# Antibody Fv designs against a DapH/DapD/GlmU-related protein

The target is a DapH/DapD/GlmU-related protein from an uncultured Eubacterium species.

Target sequence: MLPHGIKGVHISKNAVIGKGCTIFHHCTIGSNTFGDSKHTGSPIIGDNVFIGAGAIIIGGIRIGDNVRIGAGCIVSDDIPDNATVVMPKPVVIEHSSYRCNKYKLIK

Starting Fv, with the heavy and light chains each numbered sequentially: VH: QVQLQQSGAELVRPGTSVKISCKASGYDFTRYYMGWVKQRPGHGLEWIGDIRVVDGYTNYNEKFKGKATLTADTSSSTAYMQLSSLTSEDSAVYFCATYRTSIRYWGQGTTLTVSS VL: DIQMTQSSSSFSVSLGDRTTITCKASEDVTKFLAWFQQKPGNAPRLLISGANTLETGVPSRFSGSGSGKDYTLSITSLQTEDVATYYCQQSKSSVFTFGGGTKLEIK

Predicted starting complex, target first:
């Protein structure tokens, strides 16, 4: 269930996690305590869910069975059964000339 | 096995209230929602609302706000639905159902008859 | 509320034939869609969750498809035990709604 141990994993008191889930390091499964929120409460996560490293699952949401949550995903809405959640692809900005990456103090 | 055992049929007068029970067994009652569904002859299925048992948070279909009140008692693993100010339109079969995301397990149904 | 419309209230179909039942949502339900079978005197039975995931113990002649607002339940090689009423149901919103039902009959 915890392939890299509990390091950096936070799970709120009222969160529910189903059977057979895999939770990688640096995940947060946290509550939303604002009473006027659409998703107040803590997550209820189904069976056989994969939660990639650094994922954040917040609020009184329902995560279905057999879901894969990609690394670094921020999940604040319900996810249906058998879904895969991924982050958008990064934006790559190409430059035609040399840009210096050496650290410089900013005054 | 998962079982949801509902209270028996009710025959009541208009203007009164009724409380239907749904006793859960075979699973951890606090880890699931308990929902309620109304079915009248010829009218299909209407979702009334549900309760997130772990913290008591309720979601209601707007049509049933003020009509239905959903509660749960974790010590007895029993969910309740109270229907108030009953009219003939409330005559129906009522089901409880337990779920996380997909409505998988249902009670046997409770027939409510509202008759003068 | 999200309205669920099943355009046909009943079908008559020959044994062994393929049939389809359609369901249209008033808004994109992003595959938060289930199909139920109900026979007289019984509670509904879950067939399909997440638009296309077959529930354990449901015969493989049942399948679900669709996305967005438009969803289909298919039954191949129709059997006598498939005579029932079929409902779609959305769980995209916190207020669940059912379609009006489609009754399947044998010619």
């Amino acid at each position: 269930m915890l392939p890299h141990g509990i390091k950096g994993v936070h799970i709120s008191k009222n969160a529910v996690i189903g059977k057979g889930c895999t939770i990688f390091h640096h995940c947060t499964i946290g509550s939303n305590t604002f009473g006027d929120s659409k998703h107040t409460g803590s997550p209820i996560i189904g069976d056989n869910v994969f939660i990639g490293a650094g994922a954040i699952i917040i609020g009184g949401i329902r995560i279905g069975d057999n879901v894969r949550i990609g690394a670094g995903c921020i999940v604040s809405d319900d996810i249906p059964d058998n879904a895969t959640v991924v982050m958008p692809k990064p934006v790559v900005i190409e430059h035609s000339s040399y840009r210096c990456n050496k650290y410089k103090l900013i005054k | 096995q998962v079982q949801l055992q509902q209270s028996g049929a009710e025959l009541v007068r208009p203007g009164t209230s009724v409380k239907i029970s749904c006793k859960a067994s075979g699973y951890d009652f606090t880890r699931y929602y308990m929902g309620w569904v109304k079915q009248r002859p010829g009218h299909g299925l209407e979702w009334i609302g549900d309760i997130r048992v772990v913290d008591g948070y309720t979601n209601y279909n707007e049509k049933f706000k003020g009509k239905a009140t959903l509660t749960a008692d974790t010590s007895s693993s029993t969910a309740y639905m109270q229907l108030s100010s009953l009219t003939s339109e409330d005559s129906a079969v009522y089901f409880c159902a337990t779920y996380r995301t997909s409505i998988r397990y249902w009670g046997q149904g409770t027939t409510l008859t509202v008759s003068s | 509320d999200i309205q669920m419309t099943q355009s046909s209230s009943s079908f008559s179909v020959s044994l062994g034939d393929r049939t389809t039942i359609t369901c249209k949502a008033s808004e994109d339900v992003t595959k938060f869609l289930a199909w139920f079978q109900q026979k007289p005197g019984n509670a509904p039975r879950l067939l399909i969750s997440g638009a296309n995931t077959l529930e354990t113990g449901v015969p493989s002649r049942f399948s679900g498809s669709g996305s967005g607002k438009d969803y289909t339940l298919s039954i191949t090689s129709l059997q006598t035990e498939d005579v029932a009423t079929y409902y779609c149901q959305q769980s995209k919103s916190s207020v669940f709604t059912f379609g009006g039902g489609t009754k399947l009959e044998i010619k």

All structures are predicted, and every binding outcome is computed from the modelled interface rather than measured.

## Heavy R31E + light K31S

In the starting Fv, which is the first baseline, heavy R31 in CDR-H1 lies against target V16 and hydrogen-bonds to the backbone of target I17. Light K31 in CDR-L1 grazes target P80.

The modelled interface improves, and this design becomes the baseline. Heavy E31 keeps the V16 contact without the hydrogen bond, light S31 still grazes P80, and light T53 gains packing against target N82. Both mutations remove positive charge, which may suit this site, but their contributions cannot be separated.

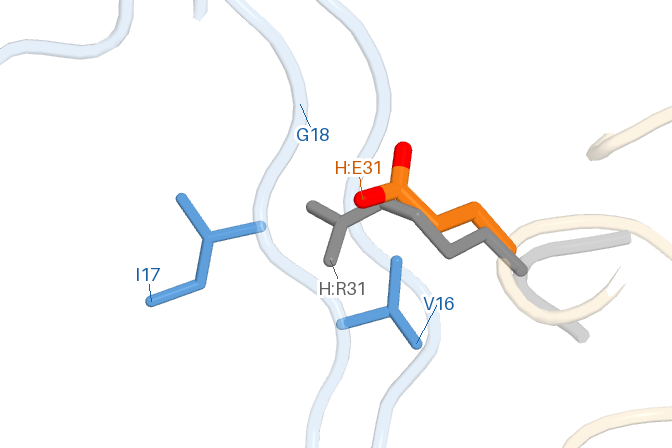
Heavy R31E beside target V16, I17 and G18, with the old side chain in gray, the new one in orange and target residues in blue. Here and below, any dashes link polar atoms that lie close in one sampled model; only those that persist from model to model count as bonds in the text.

## Heavy E31R + V54A + Y99F + light T53K

Heavy E31 contacts target V16, heavy V54 in CDR-H2 rests on target N14, and heavy Y99 in CDR-H3 just reaches target R62. Light T53 in CDR-L2 packs and hydrogen-bonds with target N82.

The design ranks worse than the baseline and is dropped. Its placement on the target is too uncertain to assign new contacts. Added positive charge and reduced packing from the small alanine are both plausible causes.

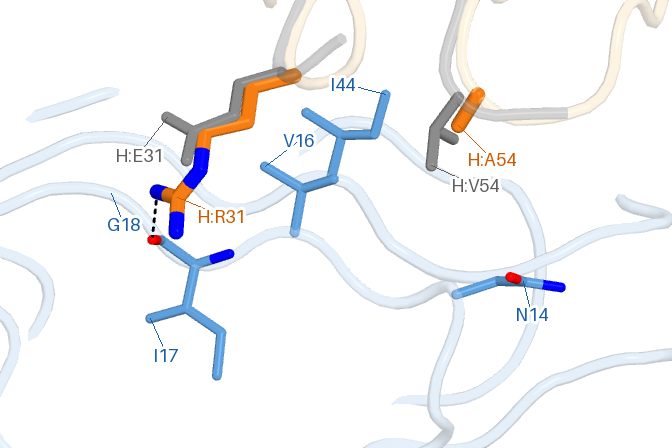
Heavy E31R + V54A with target N14, V16, I17 and I44.

## Heavy Y33R + Y57F

Heavy Y33 in CDR-H1 lies against target I44 and R62 and hydrogen-bonds to the latter. Heavy Y57 in CDR-H2 contacts target T40.

Predicted binding is greatly reduced, and no reliable binding geometry emerges. Y57F removes only a hydroxyl, whereas Y33R replaces an aromatic ring with a positive charge beside a target arginine. Y33R is therefore the likelier cause, although it is not tested alone.

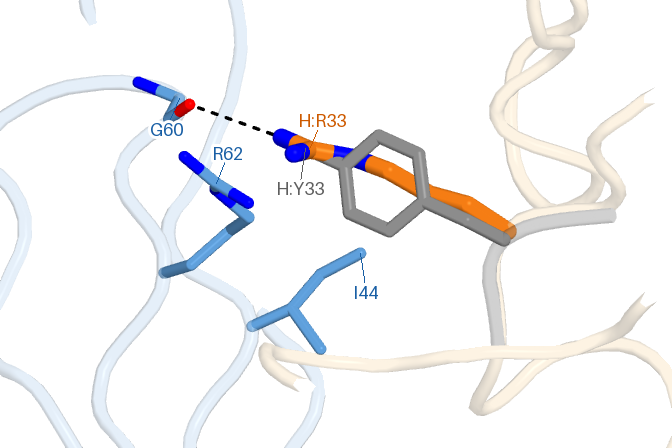
Heavy Y33R with target I44, G60 and R62.

## Heavy T30F + light F32K

Heavy T30 in CDR-H1 makes marginal contact with target V16. The ring of light F32 in CDR-L1 covers target D78, I79 and P80.

The result is a large predicted loss, with the Fv no longer confidently placed. Lysine could in principle pair with target D78, but it probably cannot replace a flat ring against proline and isoleucine. The extra bulk at heavy 30 may also contribute.

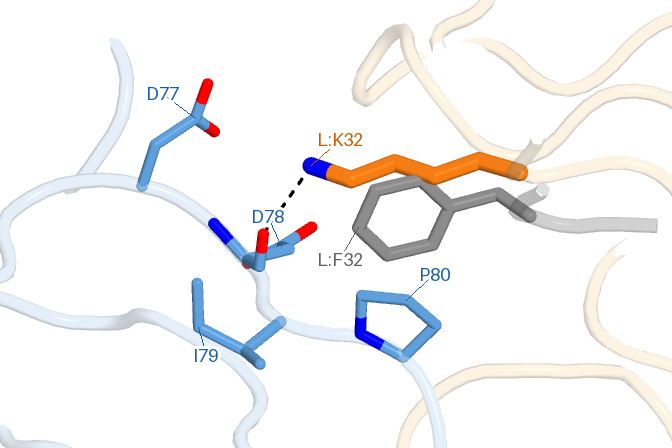
Light F32K with target D77, D78, I79 and P80.

## Heavy E31Y + light G50D

Heavy E31 rests on target V16, while light G50 in CDR-L2 sits at the edge of target D81.

The modelled interface deteriorates sharply, leaving no dependable contacts to inspect. An aspartate at light 50 adds a side chain where there was none and puts like charges close together, so crowding or repulsion is plausible. The bulky, uncharged tyrosine at heavy 31 may share responsibility.

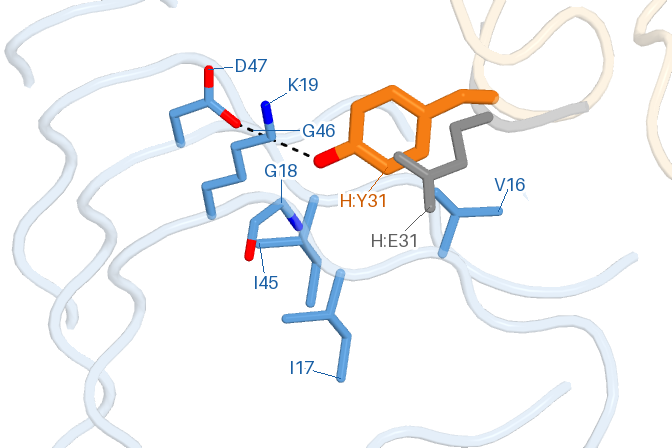
Heavy E31Y with target V16 to K19 and I45 to D47.

## Light S31H + F96S

Light S31 brushes target P80, and light F96 in CDR-L3 lies against target R62.

Predicted binding is essentially unchanged, so the baseline stays. Light H31 remains in slight contact with P80, light S96 has no persistent partner, and heavy R104 gains a salt bridge to target D81. Either the ring at light 96 is dispensable here, or the other changes offset its removal.

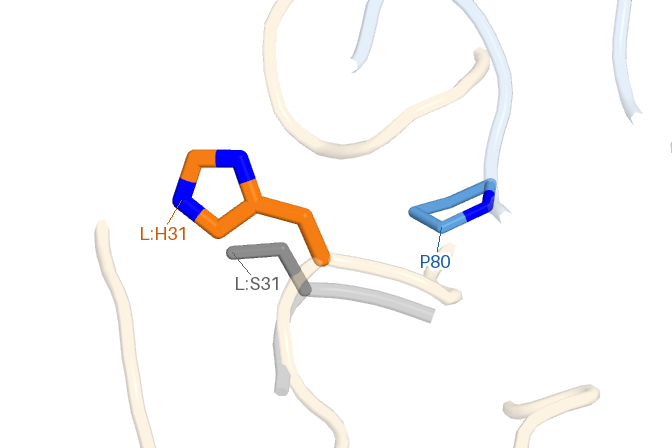
Light S31H next to target P80.

## Heavy R52L + light F96Y

Heavy R52 in CDR-H2 hydrogen-bonds to the backbone of target T40 and runs alongside target I44. Light F96 contacts target R62.

This design ranks far worse, and its binding mode is unresolved. Leucine could retain nonpolar contact, but its side chain cannot donate a hydrogen bond. Since light 96 has already tolerated serine, suspicion falls mainly on R52L, though a poorly placed tyrosine hydroxyl cannot be excluded.

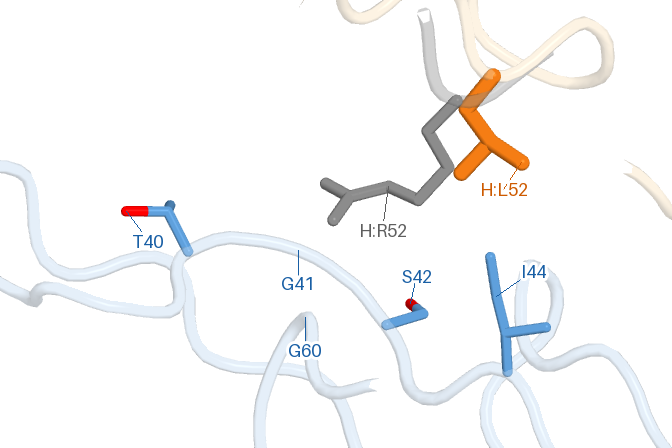
Heavy R52L with target T40, G41, S42 and I44.

## Light S91R + S94P

Both serines belong to CDR-L3. Light S91 has no consistent contact with the target, and light S94 only skims target R62.

Predicted affinity decreases steeply, with no well-defined complex. The old contacts do not explain a loss of this size. Proline may reshape the loop, or the large, positive arginine may crowd its neighbours or repel target R62.

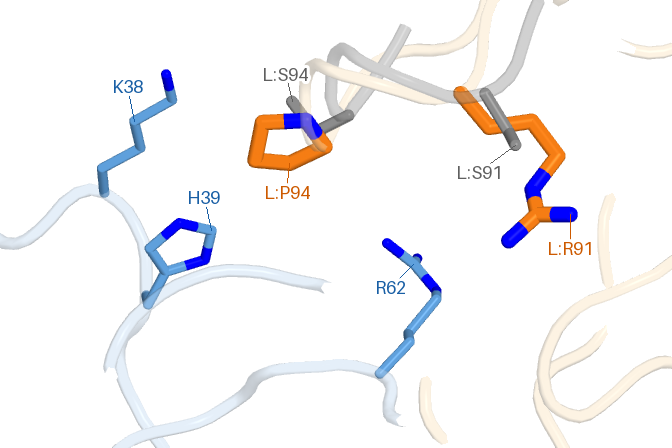
Light S91R + S94P with target K38, H39 and R62.

## Heavy Y33V + D50E + R100M + light F32I

Heavy Y33 contacts target I44 and R62, and heavy D50 in CDR-H2 forms a salt bridge with that arginine. Heavy R100 in CDR-H3 lies across target I44 and G46 and pairs with target D47. Light F32 covers target D78 to P80.

A large predicted loss follows, and the new contacts cannot be established. The mutations remove aromatic surface, eliminate the charge facing D47 and lengthen the partner of R62. Any of these could account for the result.

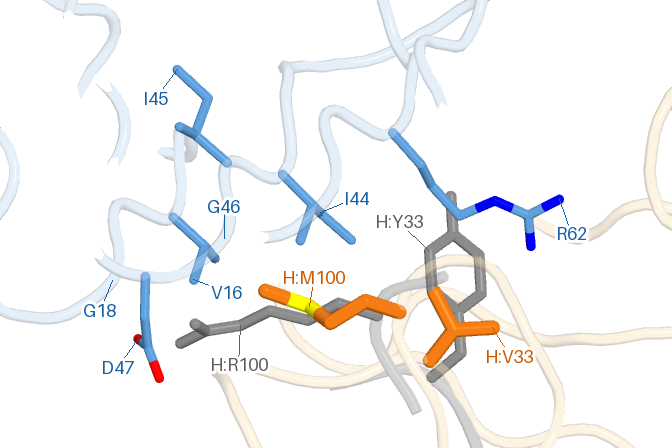
Heavy Y33V + R100M with target residues including I44, G46, D47 and R62.

## Heavy E31D + light S31L

Heavy E31 sits against target V16, and light S31 makes glancing contact with target P80.

The design ranks about level with the baseline and is not carried forward. Heavy D31 and light L31 reproduce the respective contacts. A shorter acid appears adequate at heavy 31, while the tolerance of serine, histidine and leucine at light 31 suggests a peripheral position with few steric demands.

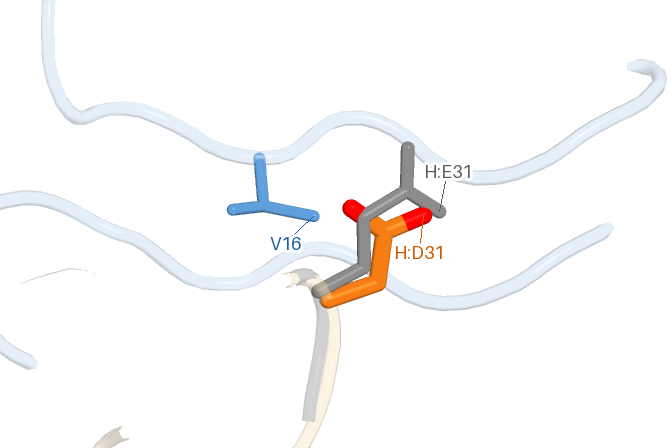
Heavy E31D next to target V16.

## Heavy T30L + D50N + R100K + light F32L

Heavy T30 grazes target V16, and heavy D50 pairs with target R62. Heavy R100 bridges to target D47 while lying over I44 and G46, and light F32 rests on target D78 to P80.

Predicted binding is strongly reduced, and the Fv has no reliable orientation. Even the conservative mutations here may be costly: asparagine lacks aspartate's charge, lysine lacks arginine's flat guanidinium group, and leucine lacks phenylalanine's ring. Their individual effects remain unknown.

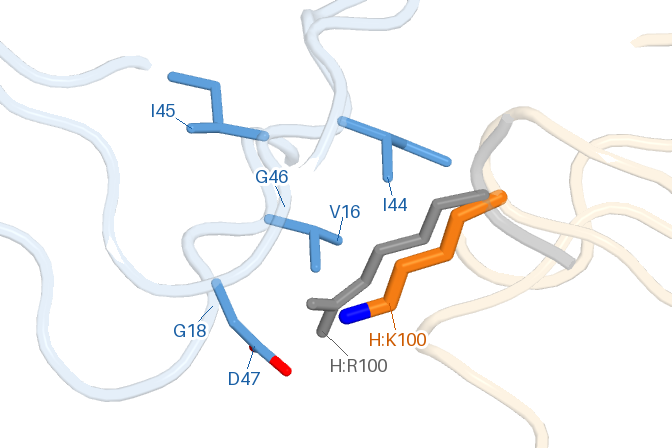
Heavy R100K with target residues including I44, G46 and D47.

## Heavy E31W + Y33E

Within CDR-H1, heavy E31 touches target V16, while heavy Y33 packs against target I44 and R62 and hydrogen-bonds to the arginine.

The modelled interface deteriorates severely, and no trustworthy arrangement is found. Glutamate at heavy 33 might attract R62, but it offers little to nonpolar I44. Designs carrying arginine, valine or glutamate there all fare badly, which suggests a need for the ring. Each also carries other mutations, here a bulky tryptophan.

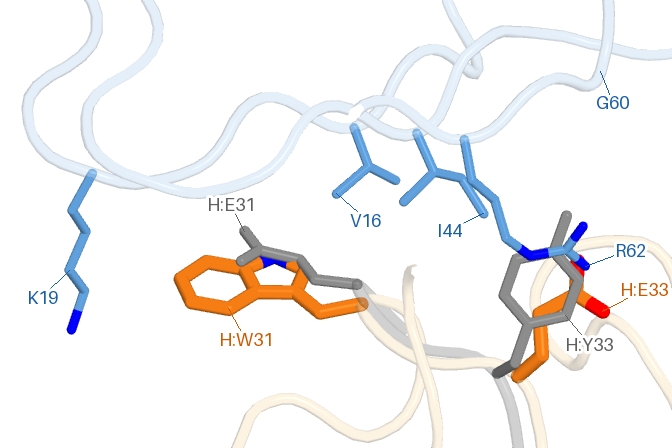
Heavy E31W + Y33E with target V16, K19, I44 and R62.

## Heavy D55S + S102H

Heavy D55 in CDR-H2 lightly contacts target N14 and G41. Heavy S102 in CDR-H3 hydrogen-bonds to target D81.

Predicted affinity decreases. Heavy H102 keeps the bond to D81, and heavy S55 has no stable contact. Elsewhere, heavy R52 trades the backbone of target T40 for those of N14 and S42, and the backbone of light S91 bonds to target R62. The salt bridges from heavy D50 to target R62 and from heavy R104 to target D65 disappear. The larger histidine or the lost acid may shift the Fv, with the new hydrogen bonds failing to compensate.

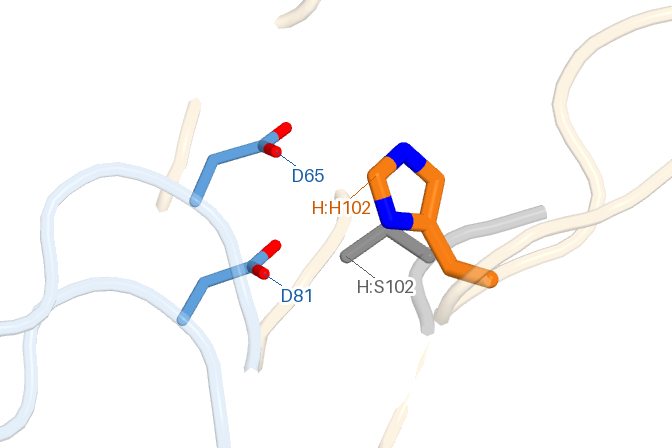
Heavy S102H with target D65 and D81.

## Heavy E31R + R104S

Heavy E31 contacts target V16, and heavy R104 in CDR-H3 forms a salt bridge with target D65.

The design ranks far below the baseline, and its docking is uncertain. Serine cannot replace the salt bridge, and the starting Fv does dock with heavy R31, so R104S is a likely contributor. The charge reversal at heavy 31 may add to the loss.

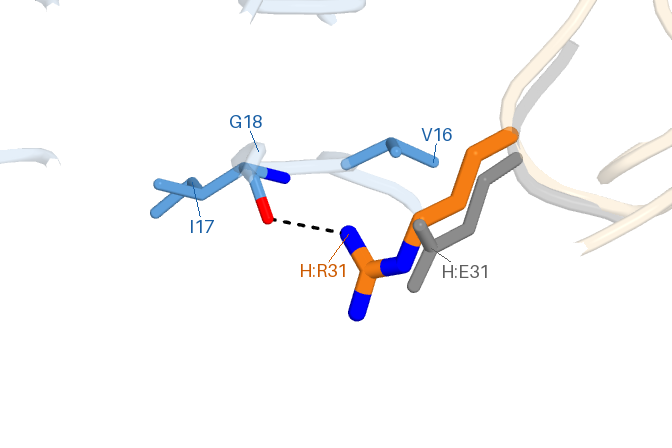
Heavy E31R with target V16, I17 and G18.

## Heavy T101V + light T53F

Heavy T101 in CDR-H3 lies against target R62 and G64 and hydrogen-bonds to target D81. Light T53 both packs and hydrogen-bonds with target N82.

Predicted binding is improved, and both mutations enter the baseline. Heavy V101 contacts R62 and light F53 rests on N82, with neither threonine hydrogen bond retained. Light framework residue S49 also loses its bond to D81, while heavy R104 gains a salt bridge to it. Better nonpolar packing and this charge pair may outweigh the lost bonds, but neither mutation is isolated.

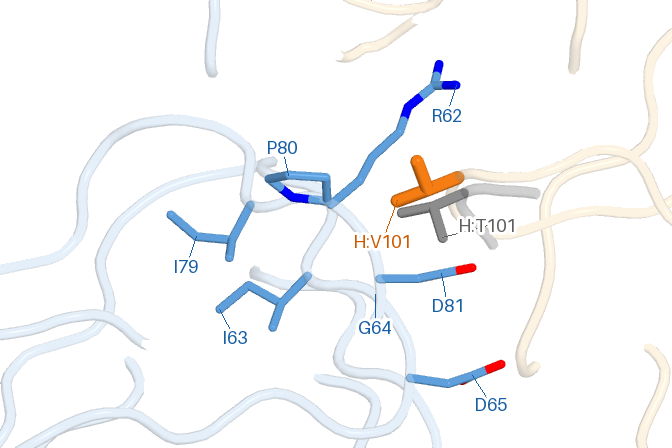
Heavy T101V with target R62 to D65 and I79 to D81.

## Heavy Y57F + R104K

Heavy Y57 rests on target T40. In the new baseline, heavy R104 pairs with target D65 and D81.

Predicted affinity holds roughly steady, and the baseline is kept. Heavy F57 preserves the T40 contact, suggesting that the hydroxyl matters little. Heavy K104 makes no lasting contact, while light S49 regains its hydrogen bond to D81. The R104 salt bridges thus appear dispensable in this background, perhaps because lysine keeps a positive charge near the acidic patch, as serine could not.

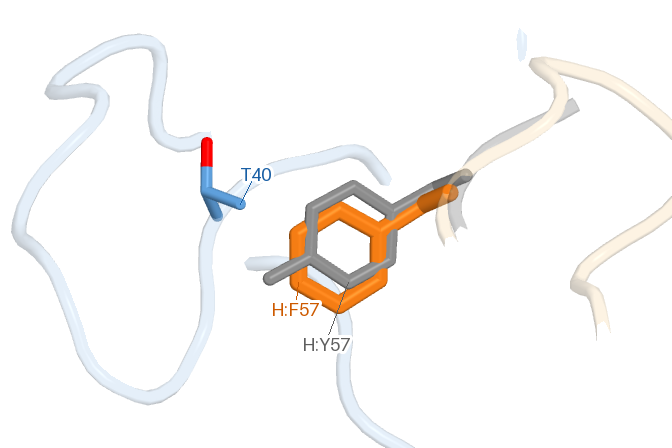
Heavy Y57F next to target T40.

## Light T30G + N52S + V95I + F96W

Light T30, N52 and V95, in CDR-L1, CDR-L2 and CDR-L3 respectively, have no persistent target contacts. Light F96 lies against target R62.

The mutations yield a predicted gain and are all carried forward. Light W96 keeps the R62 contact, the other mutated residues still lack steady partners, and light S31 now packs against target P80. The broader indole may offer arginine a better cation–π surface, and glycine may let CDR-L1 settle closer. Neither explanation is tested separately.

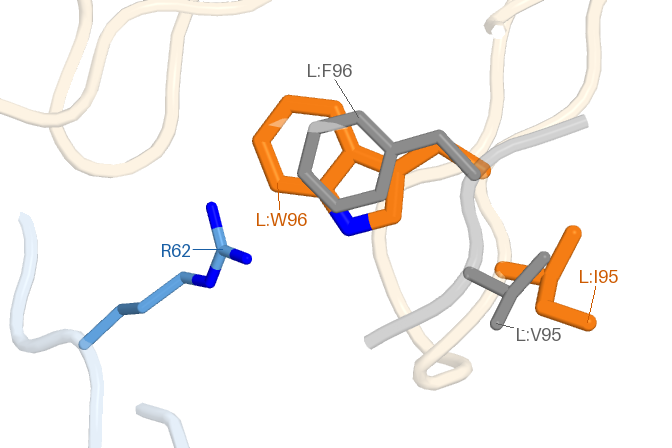
Light V95I + F96W with target R62.

## The resulting Fv

The best design carries heavy R31E + T101V and light T30G + K31S + N52S + T53F + V95I + F96W. It ranks far better than the starting Fv, although its interface is predicted with only moderate confidence.

Final sequence: VH: QVQLQQSGAELVRPGTSVKISCKASGYDFTEYYMGWVKQRPGHGLEWIGDIRVVDGYTNYNEKFKGKATLTADTSSSTAYMQLSSLTSEDSAVYFCATYRVSIRYWGQGTTLTVSS VL: DIQMTQSSSSFSVSLGDRTTITCKASEDVGSFLAWFQQKPGNAPRLLISGASFLETGVPSRFSGSGSGKDYTLSITSLQTEDVATYYCQQSKSSIWTFGGGTKLEIK

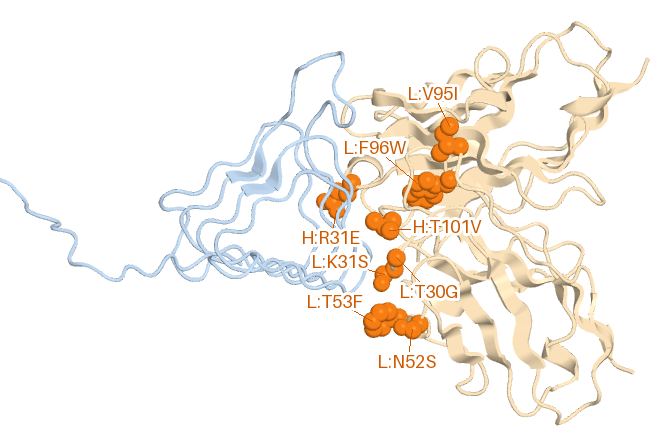
The whole final complex, with the target in pale blue, the Fv in pale orange and side chains that differ from the start as orange spheres.

## What the predictions favor

The predictions favor surrounding target R62 with aromatic and nonpolar side chains (heavy Y33, heavy V101 and light W96) and an opposing charge (heavy D50). Light 96 is the demonstrably forgiving member of this group, since serine is tolerated there. Arginines at heavy 52 and 100 combine packing on target I44 with polar contacts: the former to the target T40 backbone, the latter to target D47 and D65.

Along target D78 to N82, the preferred design has aromatic rings at light 32 and 53, a small hydrogen-bond donor at heavy 102 and a positive residue at heavy 104. At the other edge, it has an acid at heavy 31, valine at heavy 54 and either tyrosine or phenylalanine at heavy 57. Light 31 accepts varied neutral side chains.

The predictions disfavor designs that remove the rings at heavy 33 or light 32, or replace heavy D50, R52 or R100, even conservatively. Designs with arginine or a large aromatic at heavy 31, an acid at light 50, or light S91R + S94P also rank worse. Because every design combines mutations, these position-specific preferences remain inferences.